Q: The target is a thioredoxin from the Patescibacteria group, and the binder is a nanobody, numbered sequentially along its chain.

Target: MSLAVTSSNFSQEVLEFSGYVLVDFWANWCGPCQMLTPVIEEIEKENKVKVVKVDIDKDSQLAQKYNVNSIPTVLIFKNGQLQKNIIGFHSKQEYLSSISST

Starting nanobody: QVQLVESGGGLVRPGGSLRLSCAASGSTSIISIMGWYRQAPGKQRELVARIFIYGETEYADSVKGRFTISRDNAKNAVYLQMNSLKPEDTAVYYCNAVVDGDPFRMYWGQGTQVTVSS

The two are predicted to dock like this:
Amino acid sequence: MSLAVTSSNFSQEVLEFSGYVLVDFWANWCGPCQMLTPVIEEIEKENKVKVVKVDIDKDSQLAQKYNVNSIPTVLIFKNGQLQKNIIGFHSKQEYLSSISST
Amino acid sequence: QVQLVESGGGLVRPGGSLRLSCAASGSTSIISIMGWYRQAPGKQRELVARIFIYGETEYADSVKGRFTISRDNAKNAVYLQMNSLKPEDTAVYYCNAVVDGDPFRMYWGQGTQVTVSS
């Protein structure tokens, strides 16, 4: 189960984390977001990368801050720095290639 | 691309009423959700009301019983009837539309000022 984050703990869980963090912006009314959940959870489990989820209905501040106007959107951070912005549903391979190359 | 055009804001005394309108243009895509958010000075933008394509509605607790959202799917328009207005309803009101797809895309209007003052 991936960790849910809001603006109140984003710095601790993402910006202050040493390593890769995949930040999954989603909403319960978004079908492609639902399809992405098992893909992201598999990546977390298999590769020991940190995955967090931001429910845009529970906290709109993070989506505003990072200009997330489409979902699903995965932001990839490395050592607290934004590396990549992946918009839409993608295969496990697409996310894995972004972790290894950034 | 979807363009949202808002109207109906203004200045009103406490207890008064306003009706906000917003029309979407520029796309034949299905707009699954239309709604209104507001942002008061020094505060975060918050959901006021939204309406799904088949009529389900959601309201912020602070406006329940006073505000009514409706939509006209043929016109891709959304309306917010605001009754019993209070000074704390003062804010810029933004129209929002969510277009189905992969990704789901969210569009925002320019905002219309609502001021409730005695």

Where is the site?

A: It mostly covers the target's loops, at W29 and C30, I56 and D57, N69 to P72, and G88 and F89, with P32, Q61 and Q64 in helices and I87 in a strand. Structures and outcomes here are computed rather than measured, and each binding change reflects how a prediction model rates the variant's interface.

Q: In the first trial, the binder's V98, in CDR3, rests against target W29. Does V98M strengthen the hold on the target?

A: No, predicted binding gets much weaker, and the starting sequence remains the working design. No reliable pose emerges, so it is only an inference that methionine is too long for this spot.

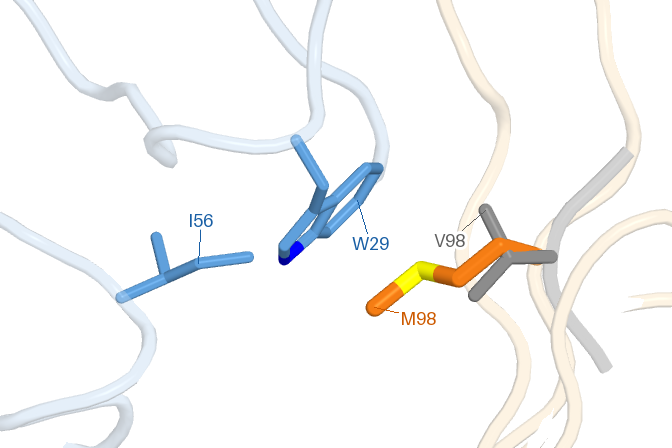
V98M beside target W29 and I56, with the old side chain gray, the new one orange and target residues blue. The close-ups each come from a single predicted structure, whose polar contacts are dashed; the text counts only contacts that most of the models share.

Q: Binder M106, also in CDR3, contacts target I56, N69 and S70, with a backbone hydrogen bond to N69. With M106F, is binding tightened or loosened?

A: Tightened, by the look of the prediction, and the mutation joins the working design. Phenylalanine keeps those contacts and adds target W29 and I71. Its broad ring probably fills this hydrophobic patch more completely.

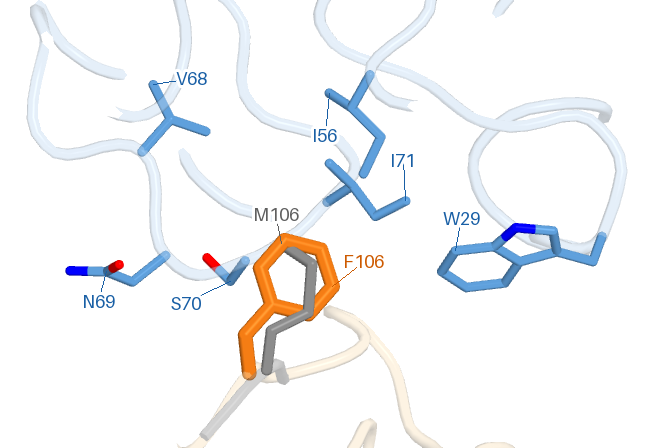
M106F among target W29, I56, N69, S70 and I71.

Q: Binder D102 lies against target P32, G88 and F89 and hydrogen-bonds to the F89 backbone. What does D102N do to affinity?

A: It raises predicted affinity and is carried forward. The contacts are unchanged, so they don't explain the gain. A neutral amide may be easier than a charge to bury against these largely nonpolar residues.

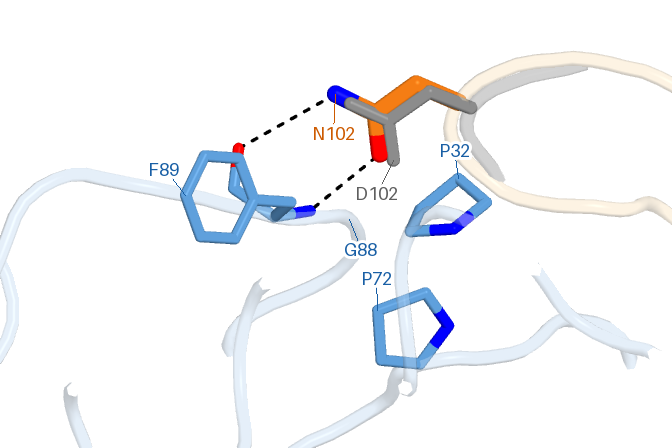
D102N near target P32, G88 and F89.

Q: Binder I33, in CDR1, touches target W29. Is binding preserved in the I33W variant?

A: No, predicted binding is reduced, so isoleucine stays. Tryptophan still meets target W29, but binder F52 loses its own contact there. The larger ring may crowd out its neighbor.

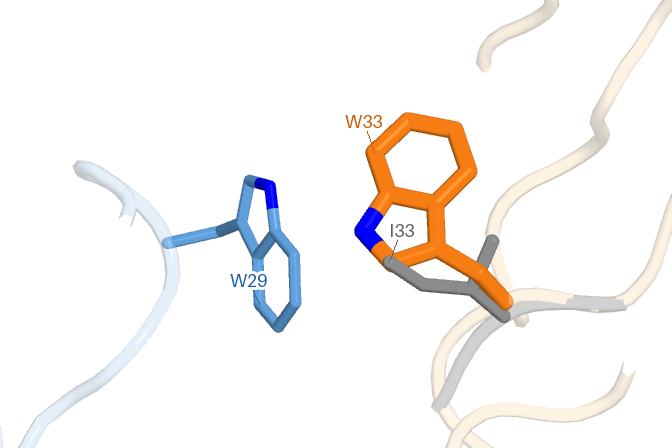
I33W beside target W29.

Q: Binder G101 only grazes target P32. Is binding impaired by G101R?

A: Yes, it is predicted to be impaired, and glycine is kept. Arginine gains nothing, while binder N102, P103 and F104 lose contact with target G88, I71 and P32, respectively. Glycine's backbone freedom may let CDR3 settle into place.

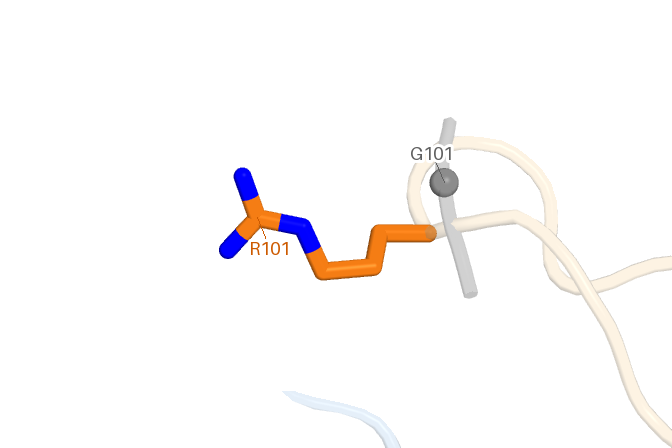
G101R, with no target residue close enough to draw.

Q: Binder P103 nestles against target S70, I71, I87 and G88. Does P103Q strengthen binding?

A: No, modelled binding gets far weaker, and proline stays. Glutamine reaches only target S70, and binder N102 loses target P32, G88 and its hydrogen bond to F89. Proline's rigid ring probably both fits the surface and positions the residue before it.

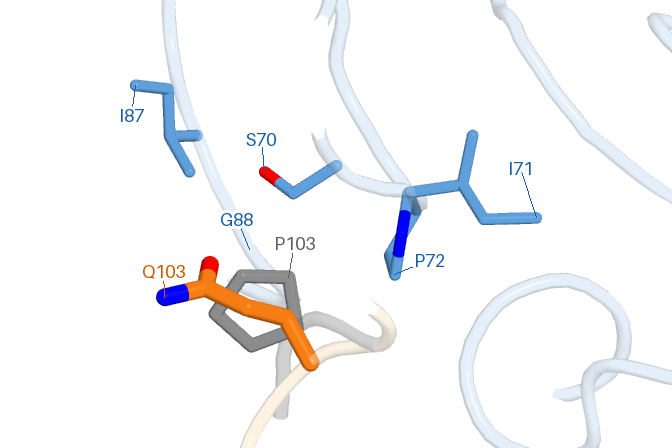
P103Q near target S70, I71, I87 and G88.

Q: Binder N102 sits on target P32, G88 and F89. Binder F104 covers target W29, C30 and P32, with a backbone hydrogen bond to I71. With N102D/F104S, is binding tightened or loosened?

A: Greatly loosened in the prediction, so neither is kept. Aspartate retains the contacts, and serine retains the backbone bond and target W29 but gives up C30 and P32. Binder F52 and F106 also leave target W29, though F106 picks up V68. Losing the ring plausibly adds to the cost of restoring the less favored aspartate.

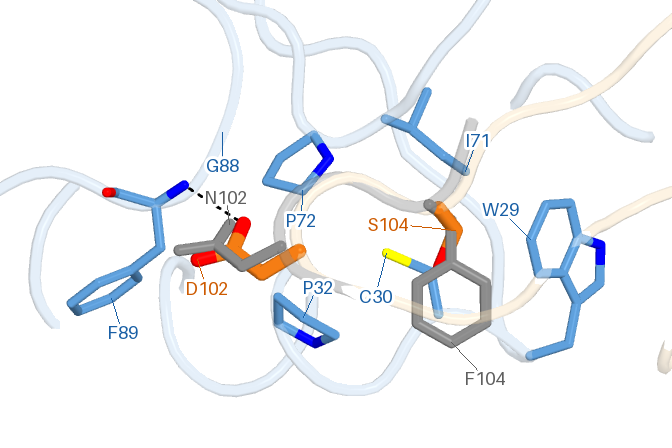
N102D/F104S near target W29, C30, P32, I71, G88 and F89.

Q: Binder R105 just brushes target N69 and S70. What does R105Q do to affinity?

A: Nothing meaningful; predicted affinity holds steady, and arginine stays. Glutamine forms a hydrogen bond to the target's N69 backbone, but that may be worth little where water can supply the same bond.

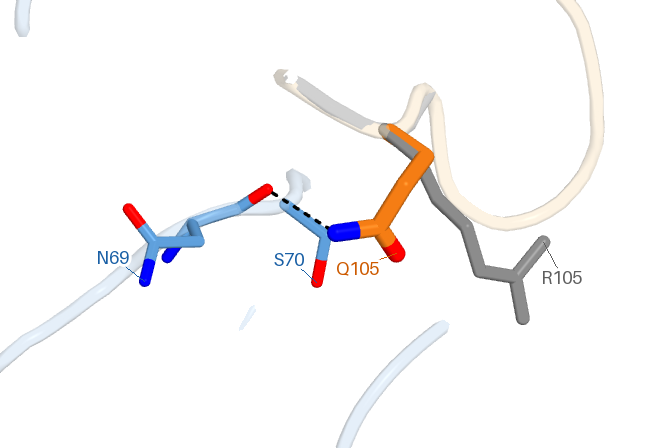
R105Q beside target N69 and S70.

Q: Binder R50, in CDR2, forms a salt bridge with target D57, while binder F106 contacts target W29, I56, N69 and I71. Is binding preserved with R50Y/F106Y?

A: No, predicted binding is sharply reduced, and both are dropped. The model finds no dependable pose. One mutation removes a charge pair and the other brings a hydroxyl to a hydrophobic patch, so either or both could be responsible.

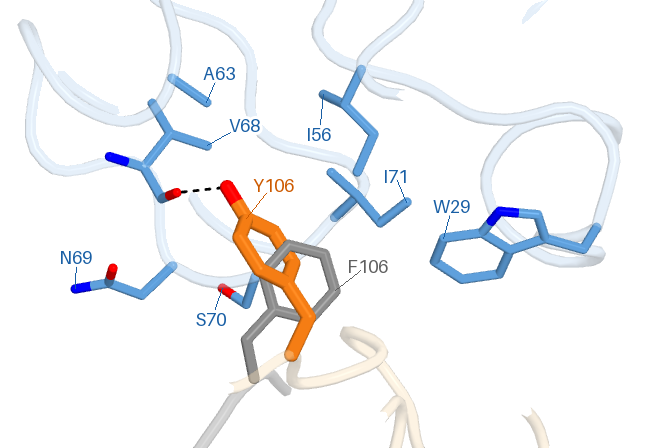
F106Y among target W29, I56, N69 and I71.

Q: Neither binder S32, in CDR1, nor binder E58, in CDR2, touches the target consistently. Is binding impaired by S32Y/E58D?

A: Not at all; predicted binding is enhanced, and both enter the working design. The tyrosine reaches target W29, while the aspartate makes no lasting contact. Packing between the aromatic rings is a plausible reason, though neither mutation is tried alone.

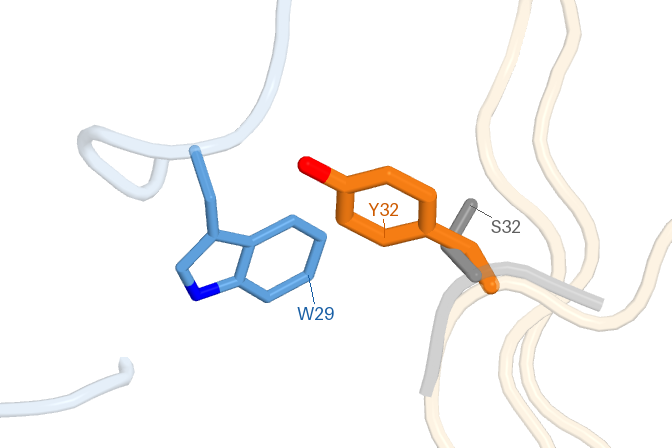
S32Y beside target W29.

Q: Binder E56, in CDR2, has no stable contact with the target. Does E56K strengthen binding?

A: No, predicted binding stays roughly where it was, and glutamate remains. Lysine is also clear of the target, which may be why reversing the charge matters little. A backbone hydrogen bond between binder R45 and target Q64 disappears at no evident cost.

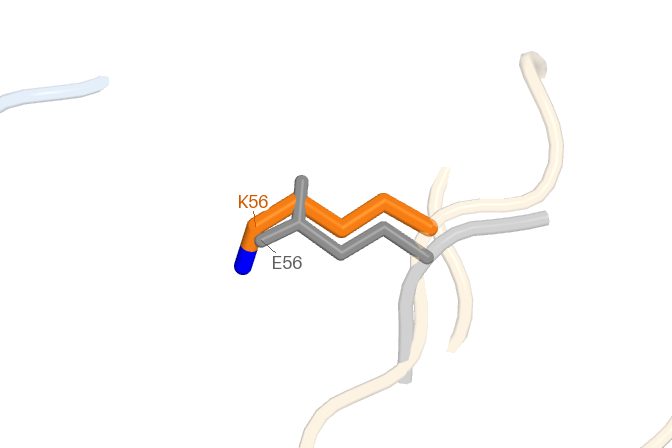
E56K, with no target residue near enough to show.

Q: Binder T28 and S29, in CDR1, also lack steady target contacts. With T28S/S29G, is binding tightened or loosened?

A: Seemingly neither, going by the prediction, and the pair is not adopted. Both new residues stay off the interface, so there is probably little to gain or lose.

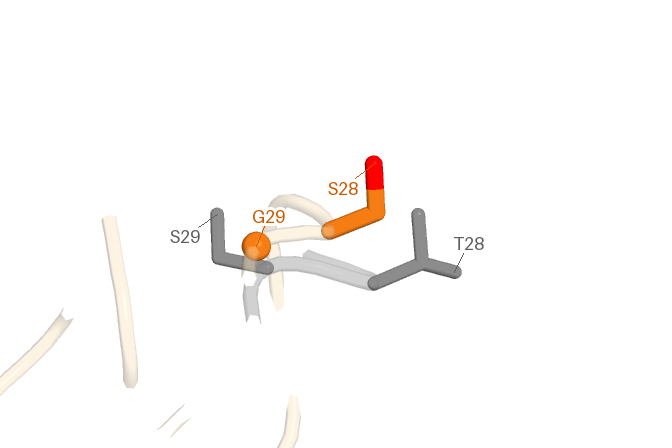
T28S/S29G, with no target residue close enough to draw.

Q: Binder Y32 leans on target W29, and binder F104 spans target W29, C30 and P32. What does Y32N/F104I do to affinity?

A: It lowers predicted affinity greatly, and both rings are retained. Asparagine loses target W29, while isoleucine keeps the phenylalanine's partners and its backbone bond to target I71. Binder R45 leaves target Q64 and binder N102 leaves target P32, although binder F106 gains target S70. Less aromatic packing around the target's tryptophan may be the cause, but the mutations' shares can't be separated.

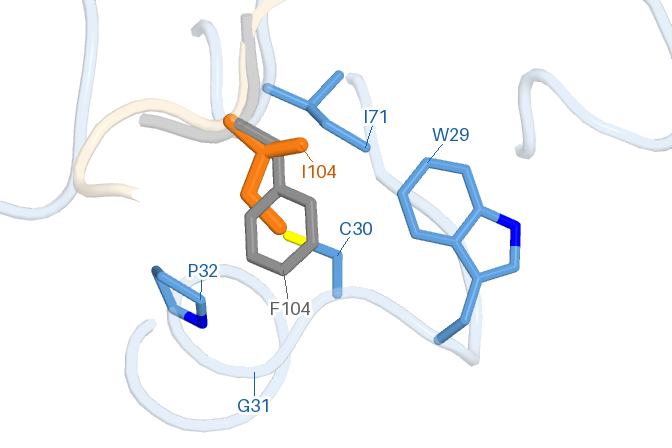
F104I near target W29, C30, P32 and I71.

Q: Binder S29 makes no regular contact with the target. Is binding preserved with S29G alone?

A: Yes, it is essentially preserved in the model, and serine stays. Glycine makes no contact either. The bond between binder R45 and target Q64 lapses again, suggesting that it contributes little.

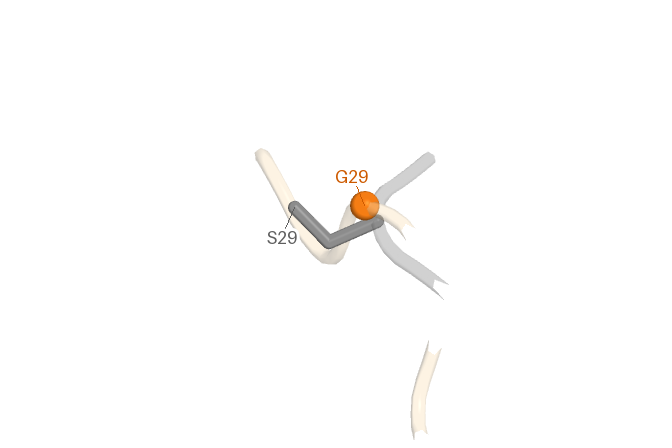
S29G, with no target residue near enough to show.

Q: Binder D100 is in CDR3 but has no consistent target contact. Is binding impaired by D100R?

A: No, predicted binding is preserved, and the working design is unchanged. Arginine finds no partner, and binder R45 again loses its bond to target Q64. This side chain probably faces solvent, where either charge is tolerated.

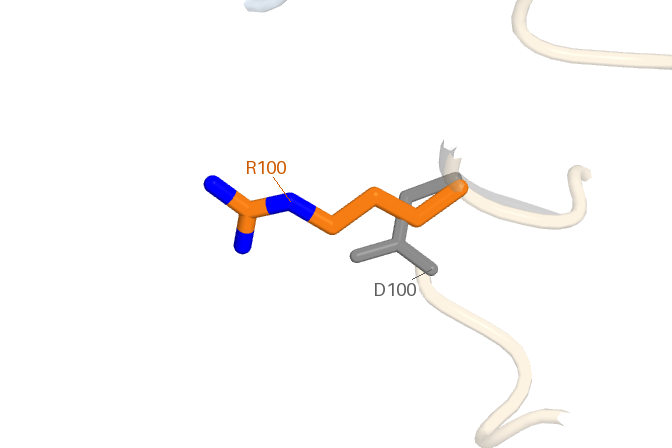
D100R, with no target residue close enough to draw.

Q: Binder F106 sits among target W29, I56, N69 and I71, its backbone bonded to N69. Does F106T strengthen binding?

A: No, computed binding gets far weaker, and phenylalanine stays. There is no trustworthy pose to inspect, but a short, polar threonine would presumably leave the hydrophobic patch unfilled.

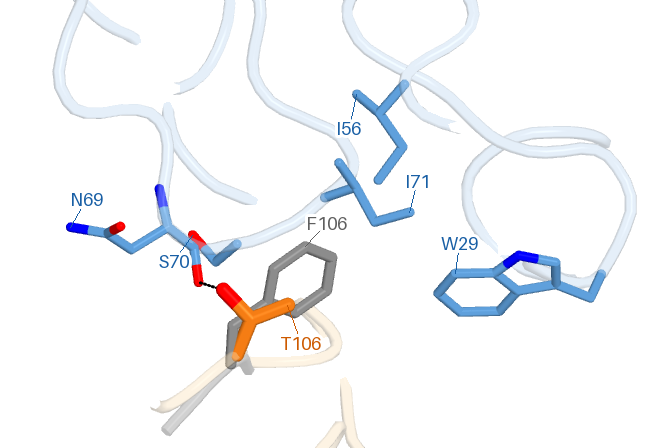
F106T among target W29, I56, N69 and I71.

Q: Binder F104 covers target W29, C30 and P32, and binder F106 covers target W29, I56, N69 and I71. With F104I/F106L, is binding tightened or loosened?

A: Loosened, according to the model, so neither is adopted. Both backbone bonds survive, and isoleucine keeps its partners and adds packing on target I71, but leucine touches only target N69. Binder P103 also loses target I71 and G88, and binder R45 its bond to target Q64. Being hydrophobic seems insufficient here without a ring's reach, though the loss can't be assigned to one mutation.

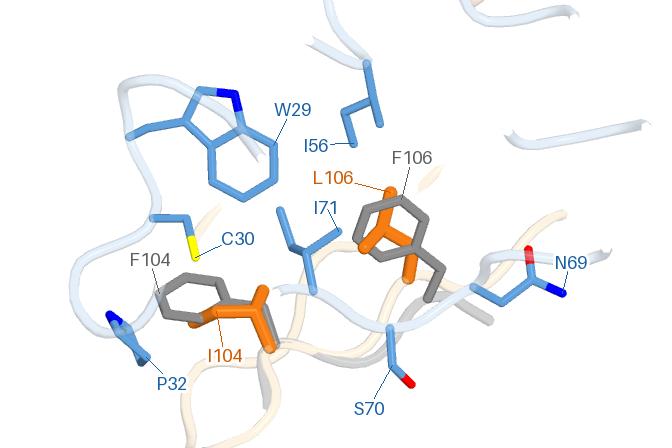
F104I/F106L near target W29, C30, P32, I56, N69 and I71.

Q: Which design is best overall?

A: The one carrying S32Y/E58D/D102N/M106F. It is predicted to bind far better than the starting nanobody, and its interface is modelled with confidence.

Final design: QVQLVESGGGLVRPGGSLRLSCAASGSTSIIYIMGWYRQAPGKQRELVARIFIYGETDYADSVKGRFTISRDNAKNAVYLQMNSLKPEDTAVYYCNAVVDGNPFRFYWGQGTQVTVSS

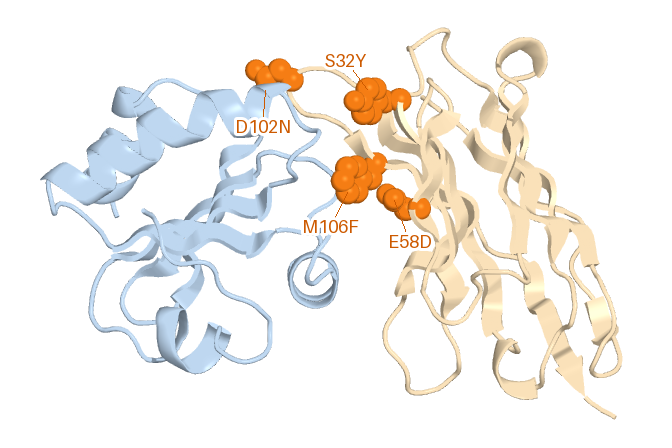
The final complex, with the target pale blue, the binder pale orange and side chains that differ from the start as orange spheres.

Q: What does this target want from a binder?

A: The predictions favor close hydrophobic packing around target W29, supplied by binder Y32, I33, F52, V98, F104 and F106. Phenylalanine is the best residue tried at binder position 106, and every variant lacking it at 104 fares worse, although each carries a second mutation. These two positions also form backbone hydrogen bonds with target N69 and I71, respectively.

Earlier in CDR3, the predictions favor glycine at 101, neutral asparagine over aspartate at 102, and proline at 103, which together appear to seat the loop against target P32, I87, G88 and F89. Binder R50 is prudent to keep for its salt bridge to target D57, though its value is never isolated.

The changes to avoid are bulkier side chains at binder positions 33 and 98, replacing G101 or P103, and trading the CDR3 phenylalanines for smaller or polar residues. The mutations tried at binder positions 28, 29, 56, 100 and 105 leave predicted binding about the same.